Student: How does a small protein hold a surface crowded with positive charge and short of greasy footholds? That is the problem at this site on arsenate reductase from a Methylococcaceae bacterium. Arg34, Lys60, Arg65, Lys66, Arg89 and Arg94 sit among polar loops, with Met62 and Leu8 among the few oily spots.
The target's sequence: MMITIYGLTNCDTVKKARLWFDERQLEYKFHDIRSGGLTLETLKQFSARLDDWQILLNRKGMTWRKLSPEQQKCCTKIETALPLIAQNRTLMKRPVIDNGVVLLVGFDTRMYEKHLL
The starting 70-residue minibinder: GRLREAFALLREMARAPREEQQDYLDLIFEPYDFSRFTLEEVEEIIAFLRRNLPQHEDLEEEFLREFRRQ

Modelled complex:
Amino acid sequence: MMITIYGLTNCDTVKKARLWFDERQLEYKFHDIRSGGLTLETLKQFSARLDDWQILLNRKGMTWRKLSPEQQKCCTKIETALPLIAQNRTLMKRPVIDNGVVLLVGFDTRMYEKHLL
Amino acid sequence: GRLREAFALLREMARAPREEQQDYLDLIFEPYDFSRFTLEEVEEIIAFLRRNLPQHEDLEEEFLREFRRQ
Repeated sequence: MMITIYGLTNCDTVKKARLWFDERQLEYKFHDIRSGGLTLETLKQFSARLDDWQILLNRKGMTWRKLSPEQQKCCTKIETALPLIAQNRTLMKRPVIDNGVVLLVGFDTRMYEKHLL
Repeated sequence: GRLREAFALLREMARAPREEQQDYLDLIFEPYDFSRFTLEEVEEIIAFLRRNLPQHEDLEEEFLREFRRQ
């Protein structure tokens, strides 16, 4: 089973996740989302695998804070949120970890231990 | 520690193509609660922005707003 980690290499939570994998000698492929890997279709597939698609939405960065009130309102509905995330890739939380069965969002070692070991 | 990592990202941002620069702003803001920075640390960041990214005047205001937000 191939595990893929999606994110940006200089992101703190991605570095932590990759370290957690490396320390346990878990194999994975890294997908850098700058390289065109965060399409609307990918975001639709991610959101369909989550109980709450809003877990993908990163509200912690300057990109979120610089959105207009109208754009932030678009993020209350999936059909308008996902195109906005595709256009502004750091609106997606990082990392996203896909083990082929579950999709894990963010750096959370308890969820990693539960689903990846 | 945190200030040094923030400056490393700021230096990368200053060298990066314009279309990638927004990525660095998010990377800088996400791990840090700017209310935890001292006034001296905020002043160092502002000085860096003025020196290296003067065309982005809105960045200085954004950093100050986040620092004051508490």

Tutor: At the start, the binder's helix 2 makes most of the contacts, and helix 4 adds several more. Everything we say about structure or outcome is a model's prediction, not a laboratory measurement. We compare each variant with the template, the best design so far, and its swaps carry forward only if it is predicted to bind better.

Student: Start with L27I and F34A. Leu27, on helix 2, packs against the target's Asn10 and Cys11, while Phe34, in a loop, has no steady contact. True or false: relative to the template, this pair would favor binding.

Tutor: False; predicted binding is about the same, so the template stays. Ile27 keeps both contacts and adds the target's Leu8, but Asp58 loses its salt bridge with the target's Lys66. Perhaps the gain and the loss roughly cancel.

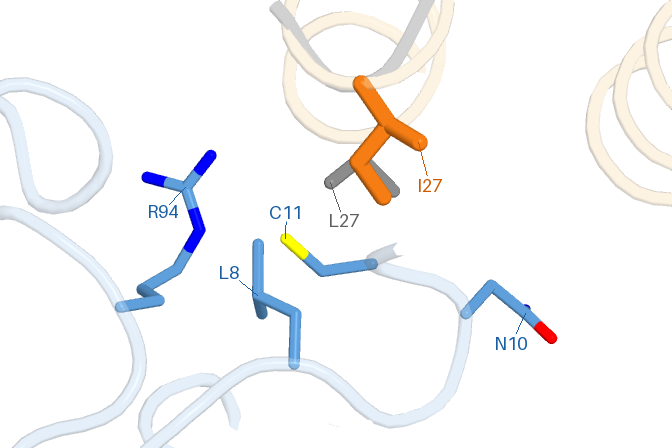
Close-up of L27I beside the target's Leu8, Asn10, Cys11 and Arg94, with the old side chain gray, the new one orange and the target's residues blue. Here and below, any dashes link polar atoms that lie close in one sampled model; the discussion ignores those that don't recur across predictions.

Student: Next come Y24K, D26E and E62L. Tyr24 only grazes the target's Asn10 and Arg34. Asp26 packs on Gly61, Thr63 and Thr90, and its side chain hydrogen-bonds to both threonines and to the backbone of Met62 and Thr63. Glu62, on helix 4, packs on Met62. Before I put these on the order sheet, do they hurt binding?

Tutor: Yes, predicted binding suffers, and the template is unchanged. The model finds no reliable pose, so there are no new contacts to read. One plausible reason is charge: Y24K adds a positive side chain near Arg34, and E62L removes a negative one. The three swaps can't be separated.

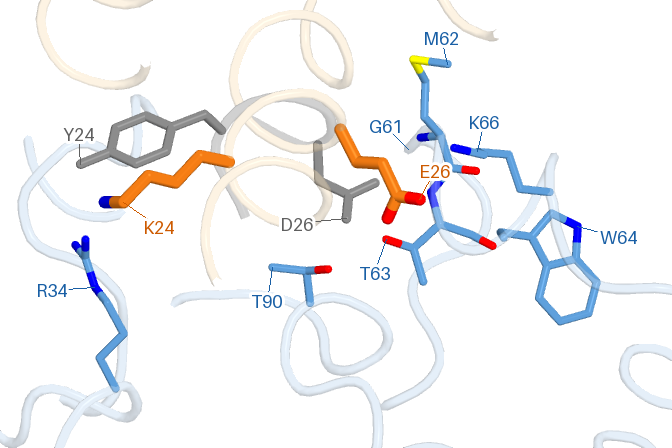
Close-up of D26E and Y24K, the variant laid onto the earlier design's pose, near the target's Arg34, Met62, Thr63 and Thr90.

Student: Now P31G with E62D. Pro31, on helix 2, packs on the target's Asp12, and Glu62 packs on Met62. What is the expected affinity change?

Tutor: A decrease, by prediction, so neither swap is kept. The binding pose is again uncertain. Glycine has no side chain to replace proline's packing, which may contribute, but the pair doesn't tell us which swap matters.

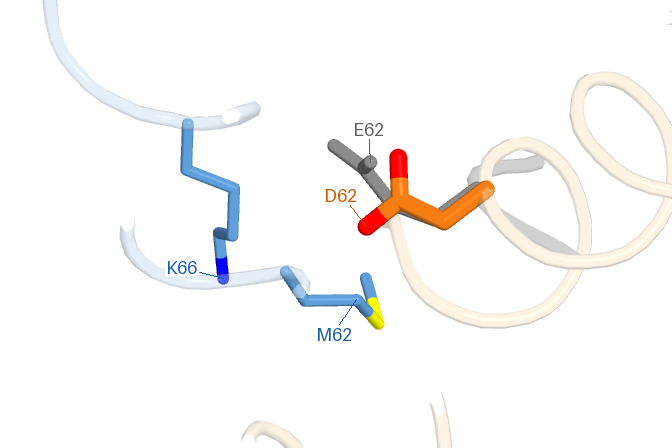
Close-up of E62D, the variant laid onto the earlier design's pose, with the target's Met62 and Lys66.

Student: Take the same two swaps and add L27I, on the same template. Leu27 touches Asn10 and Cys11, as before. In what direction, if any, would the trio move binding?

Tutor: Upward, the model predicts, and all three swaps enter the template. Ile27 again reaches Leu8, Asp62 keeps Met62 and gains a salt bridge with the target's Lys66, and Gly31 touches nothing steadily. Asp58 gives up its own bridge to that lysine. Since the previous variant lacked only L27I, the isoleucine makes the difference in this setting. Its contacts alone don't say why, because it made the same ones in the first, neutral variant.

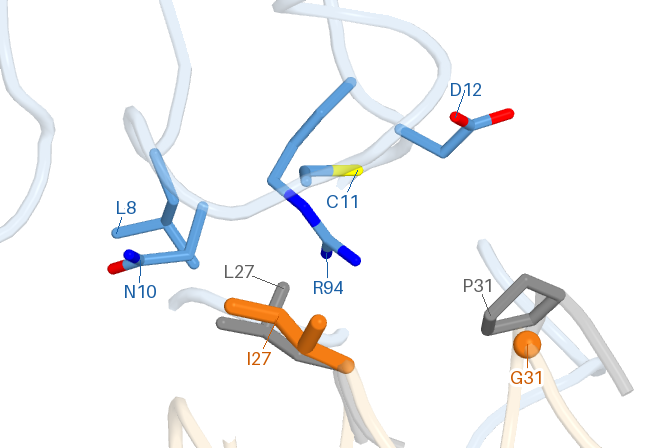
Close-up of L27I and P31G with the target's Leu8, Asn10, Cys11, Asp12 and Arg94.

Student: On that new template, consider L9E, D23N and E66Q. Leu9, on helix 1, brushes Asn10. Asp23 packs on Leu8, Arg34 and Thr90 and forms a salt bridge with Arg89. Glu66 packs on the target's Met62 and Arg65 and pairs with that arginine. True or false: the trio would favor binding.

Tutor: False; it is predicted to disfavor binding, and by a wide margin. The template stands, and no dependable pose emerges. A likely reason is that D23N and E66Q each remove a negative charge that faces an arginine, though L9E changes too.

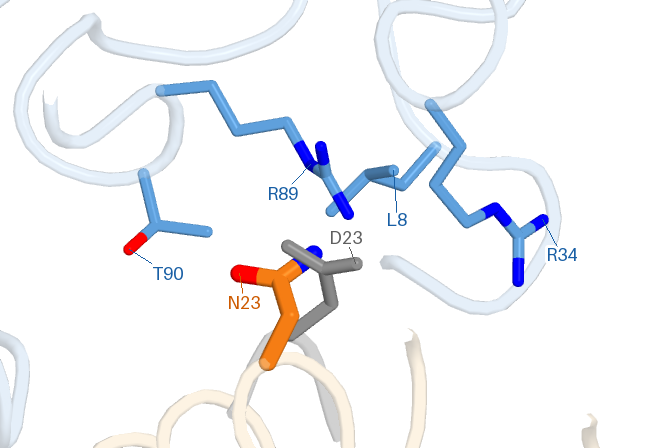
Close-up of D23N, the variant laid onto the earlier design's pose, with the target's Leu8, Arg34, Arg89 and Thr90.

Student: Then L59V and F67A, both on helix 4. Neither Leu59 nor Phe67 has a steady contact with the target. Does the pair hurt binding?

Tutor: No, it is predicted to help, and by a large margin, so both swaps join the template. Val59 now packs on Met62, Phe29 reaches the target's Arg65, and Asp62 adds a salt bridge with that same arginine. Ala67 still touches nothing. The extra pairing of opposite charges may help, but these few contacts don't fully account for so large a gain.

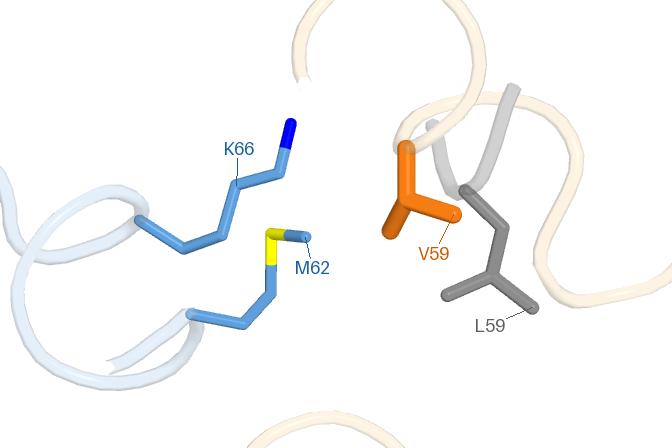
Close-up of L59V, the old binder laid onto the new pose, with the target's Met62 and Lys66.

Student: What is the expected affinity change for D26E with E30M? Asp26 still has its packing and hydrogen bonds around Met62, Thr63 and Thr90. Glu30 hydrogen-bonds to Asn58, packs on Lys60 and Gly61, and forms a salt bridge with Arg94.

Tutor: A large decrease is predicted, and the template holds. The model can't settle how this variant would sit. Methionine has no charge to offer Arg94, which probably matters, but D26E may share the blame.

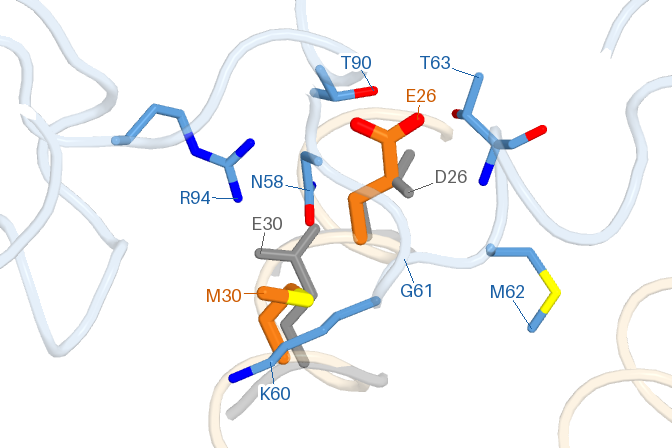
Close-up of D26E and E30M, the variant laid onto the earlier design's pose, with the target's Asn58, Met62, Thr63, Thr90 and Arg94.

Student: Now D26Q and F29T. Asp26 is as just described, and Phe29 packs on the target's Gly61, Met62 and Arg65. Which way would binding move?

Tutor: Sharply downward, according to the prediction, so neither swap is adopted. The modelled placement is too doubtful to give contacts. Threonine is much smaller than phenylalanine and probably covers less of Met62, but D26Q came along, so the cause stays shared.

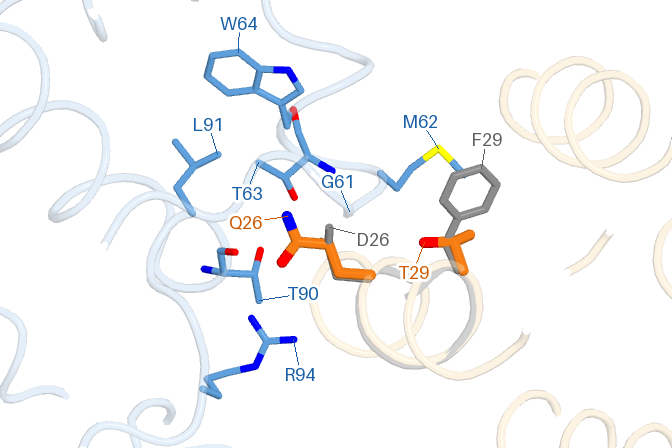
Close-up of D26Q and F29T, the variant laid onto the earlier design's pose, with the target's Gly61, Met62, Thr63 and Thr90.

Student: Q22M and H56Y next. Gln22, on helix 2, hydrogen-bonds to the target's Thr63, while His56 sits in a loop without steady contact. True or false: together they would favor binding.

Tutor: True, by prediction, and both become part of the template. Met22 gives up the hydrogen bond and packs on Met62 instead, while Tyr56 still touches nothing. Oily against oily may suit this spot better, though H56Y could also contribute.

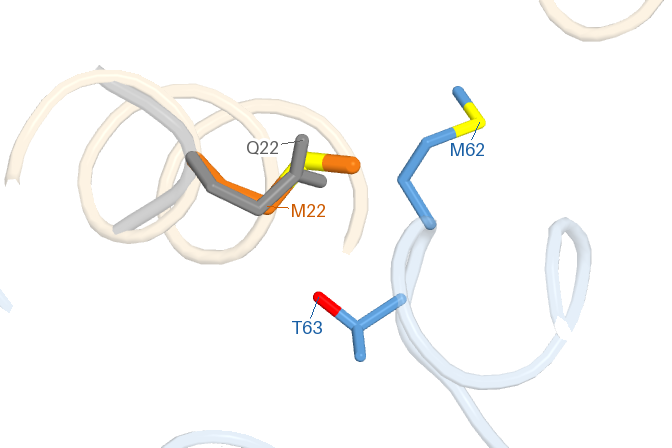
Close-up of Q22M with the target's Met62 and Thr63.

Student: Before D33S, R36N and E57A go on the order sheet: do they hurt binding? Asp33 and Arg36 are in a loop and Glu57 is on helix 4, all without steady target contact.

Tutor: Yes, the prediction is weaker binding, and the template remains. The new residues don't touch the target either. Elsewhere, Asp58 gains a salt bridge with the target's Lys66 while Asp62 loses one, so the contacts don't clearly explain the drop.

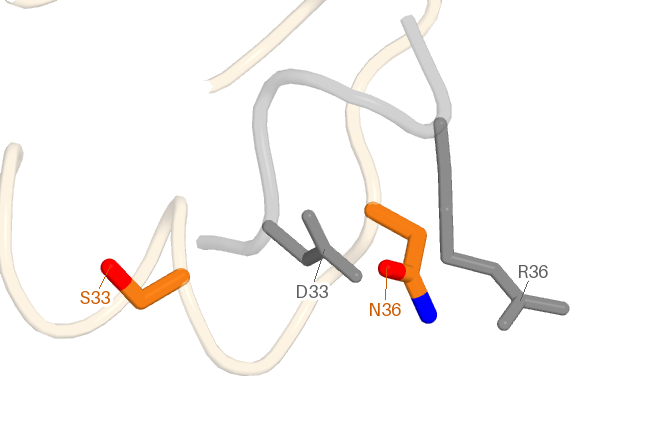
Close-up of D33S and R36N, where no target residue is close enough to be drawn.

Student: What affinity change should we expect from E20K, E30Y and R65A? Glu20 packs on Arg34, Glu30 holds Asn58 and Arg94 as before, and the binder's own Arg65 lies near the target's Arg65, like charge facing like.

Tutor: A large decrease, as modelled, and nothing carries over. No trustworthy pose comes out. R65A removes a like-charge neighbor, yet the set still fares badly, perhaps because the other two swaps take negative charge away from arginines.

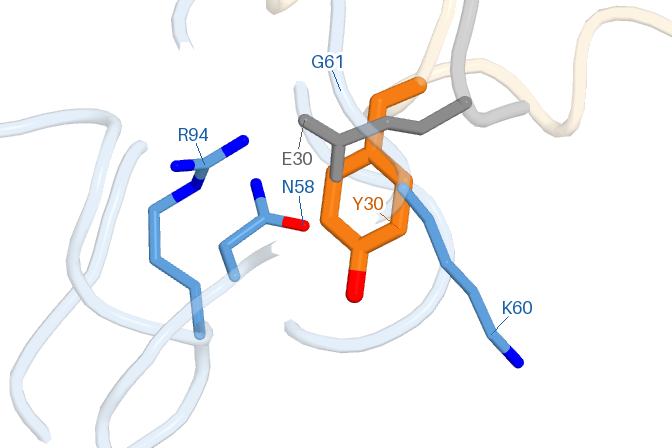
Close-up of E30Y with the target's Asn58, Lys60, Gly61 and Arg94.

Student: Q21H and R36N: in what direction would they move binding? Gln21, on helix 2, and Arg36 both lack steady contact.

Tutor: Downward, the model expects, so the template is kept. His21 and Asn36 don't touch the target, and the other contacts hold steady. Nothing at the interface explains this result.

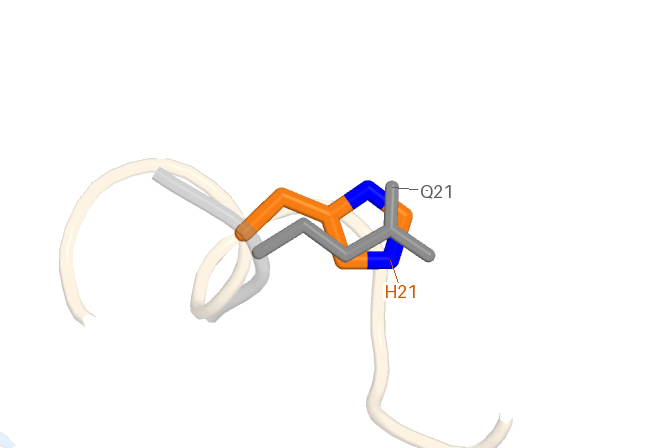
Close-up of Q21H, where no target residue is close enough to be drawn.

Student: True or false: D58E, D62N and E66D would favor binding. Asp58 hydrogen-bonds to the target's Lys66 through its backbone. Asp62 packs on Met62 and pairs with the target's Arg65 and Lys66. Glu66 packs on that arginine and pairs with it too.

Tutor: False; predicted binding is weaker, and the template doesn't change. Glu58 hardly meets Lys66, Asn62 keeps Met62 but loses both salt bridges, and Asp66 keeps its bridge but not its packing. Asparagine's lack of charge is a likely part of the cause.

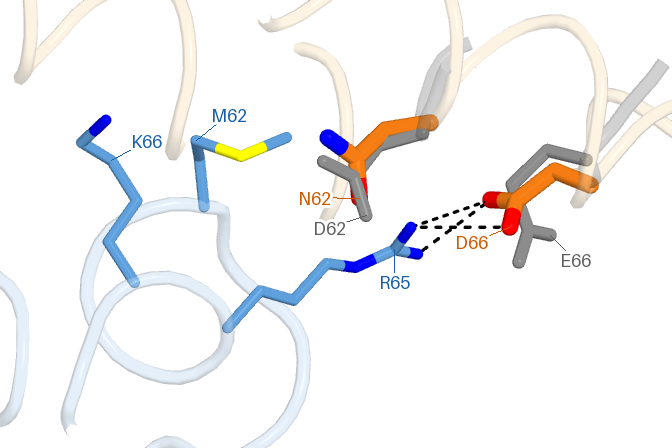
Close-up of D62N and E66D with the target's Met62, Arg65 and Lys66.

Student: Do E30D and D58P hurt binding? Glu30 still serves Asn58, Lys60, Gly61 and Arg94, and Asp58 still has its backbone hydrogen bond to Lys66.

Tutor: Yes, severely, by prediction, and both swaps are dropped. The complex can't be modelled with confidence. Aspartate keeps the negative charge but is shorter than glutamate, so it may not reach as well. D58P could be equally responsible.

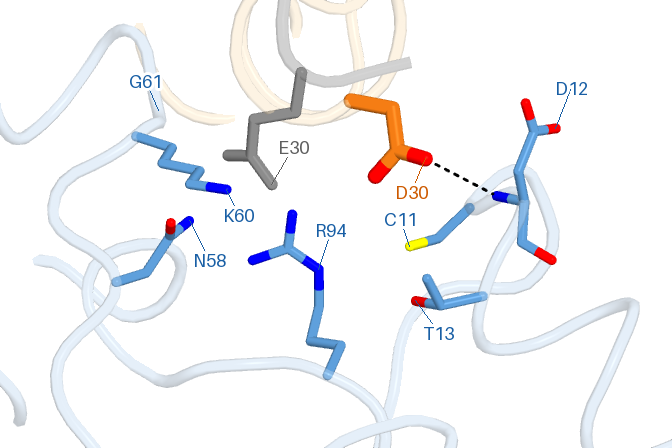
Close-up of E30D with the target's Asn58, Lys60, Gly61 and Arg94.

Student: What is the expected change for R36N with E61R? Arg36 and Glu61, the latter on helix 4, have no steady contact.

Tutor: A large decrease is predicted, leaving the template as it was. Neither new residue touches the target, but Asp62 loses its salt bridge with the target's Arg65, and Phe29 loses Gly61. E61R puts positive charge on a binder that faces a positive surface, which may be the trouble.

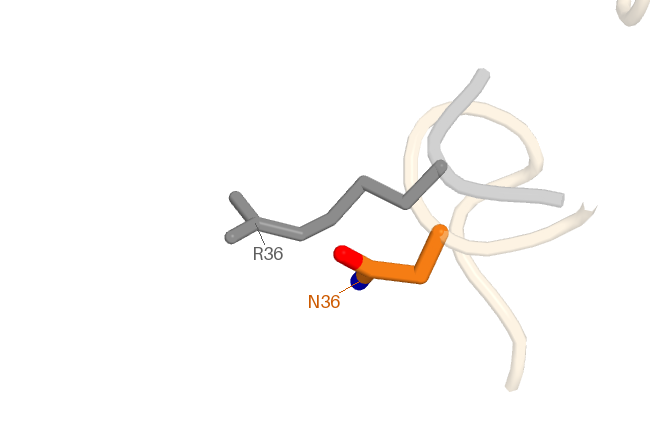
Close-up of R36N, the old binder laid onto the new pose, where no target residue is close enough to be drawn.

Student: And L9Y, D26P and E30F? Leu9 packs on Asn10, and Asp26 and Glu30 hold the contacts we have described. Which way does binding go?

Tutor: Far downward, in the model's estimate, and the template survives. No pose is firm enough to interpret. Proline and phenylalanine can't supply the negative charge of the two acids they replace, a probable reason, with L9Y's share unknown.

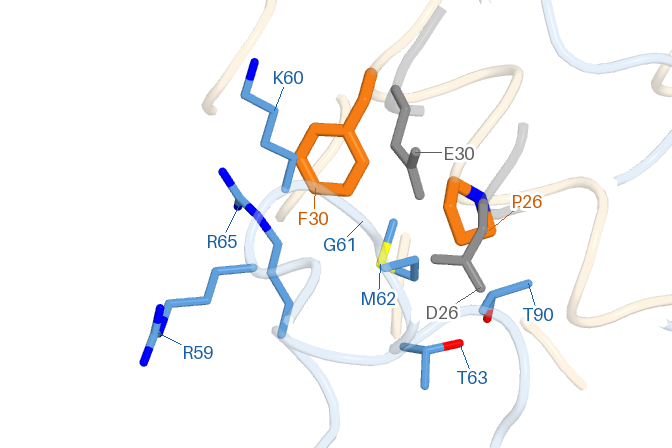
Close-up of D26P and E30F, the variant laid onto the earlier design's pose, with the target's Lys60, Gly61, Met62, Thr63 and Thr90.

Student: So which design ends up best?

Tutor: The template that took in Q22M and H56Y. It also carries L27I, P31G, E62D, L59V and F67A, and it is predicted to bind far better than the starting design.
The final sequence: GRLREAFALLREMARAPREEQMDYLDIIFEGYDFSRFTLEEVEEIIAFLRRNLPQYEDVEEDFLREARRQ

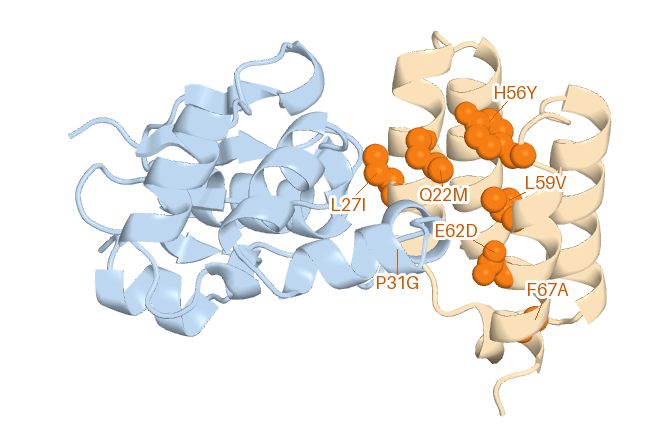
The whole final complex, target pale blue and binder pale orange, with the side chains that differ from the start shown as orange spheres.

Student: What does this target want from a binder, then?

Tutor: The predictions favor acids facing its basic residues. On helix 2, that means aspartate at 23 for Arg89, aspartate at 26 for the Thr63 and Thr90 region, and glutamate at 30 for Arg94 and Asn58. Every replacement tried at these three positions lost, including the acid-for-acid swaps D26E and E30D, so size may matter as well as charge. Each had company, however, so no single loss is proven. On helix 4, aspartate at 62 and glutamate at 66 answer the target's Arg65, and Asp62 also pairs with Lys66.

Student: And the oily positions?

Tutor: Around Met62 the predictions favor methionine at 22, phenylalanine at 29 and valine at 59, while isoleucine at 27 sits by Leu8, Asn10 and Cys11. The case for isoleucine is the cleanest, since it turned a losing pair into a winning trio, although it was neutral alongside F34A.

Student: What should I avoid?

Tutor: Avoid neutral or positive side chains where an acid faces an arginine or lysine, and be wary of adding positive charge nearby. Don't assume that positions away from the interface are free, either: variants changing only residues 21, 33, 36, 57 or 61 were all predicted to lose, mostly for reasons the contacts don't show.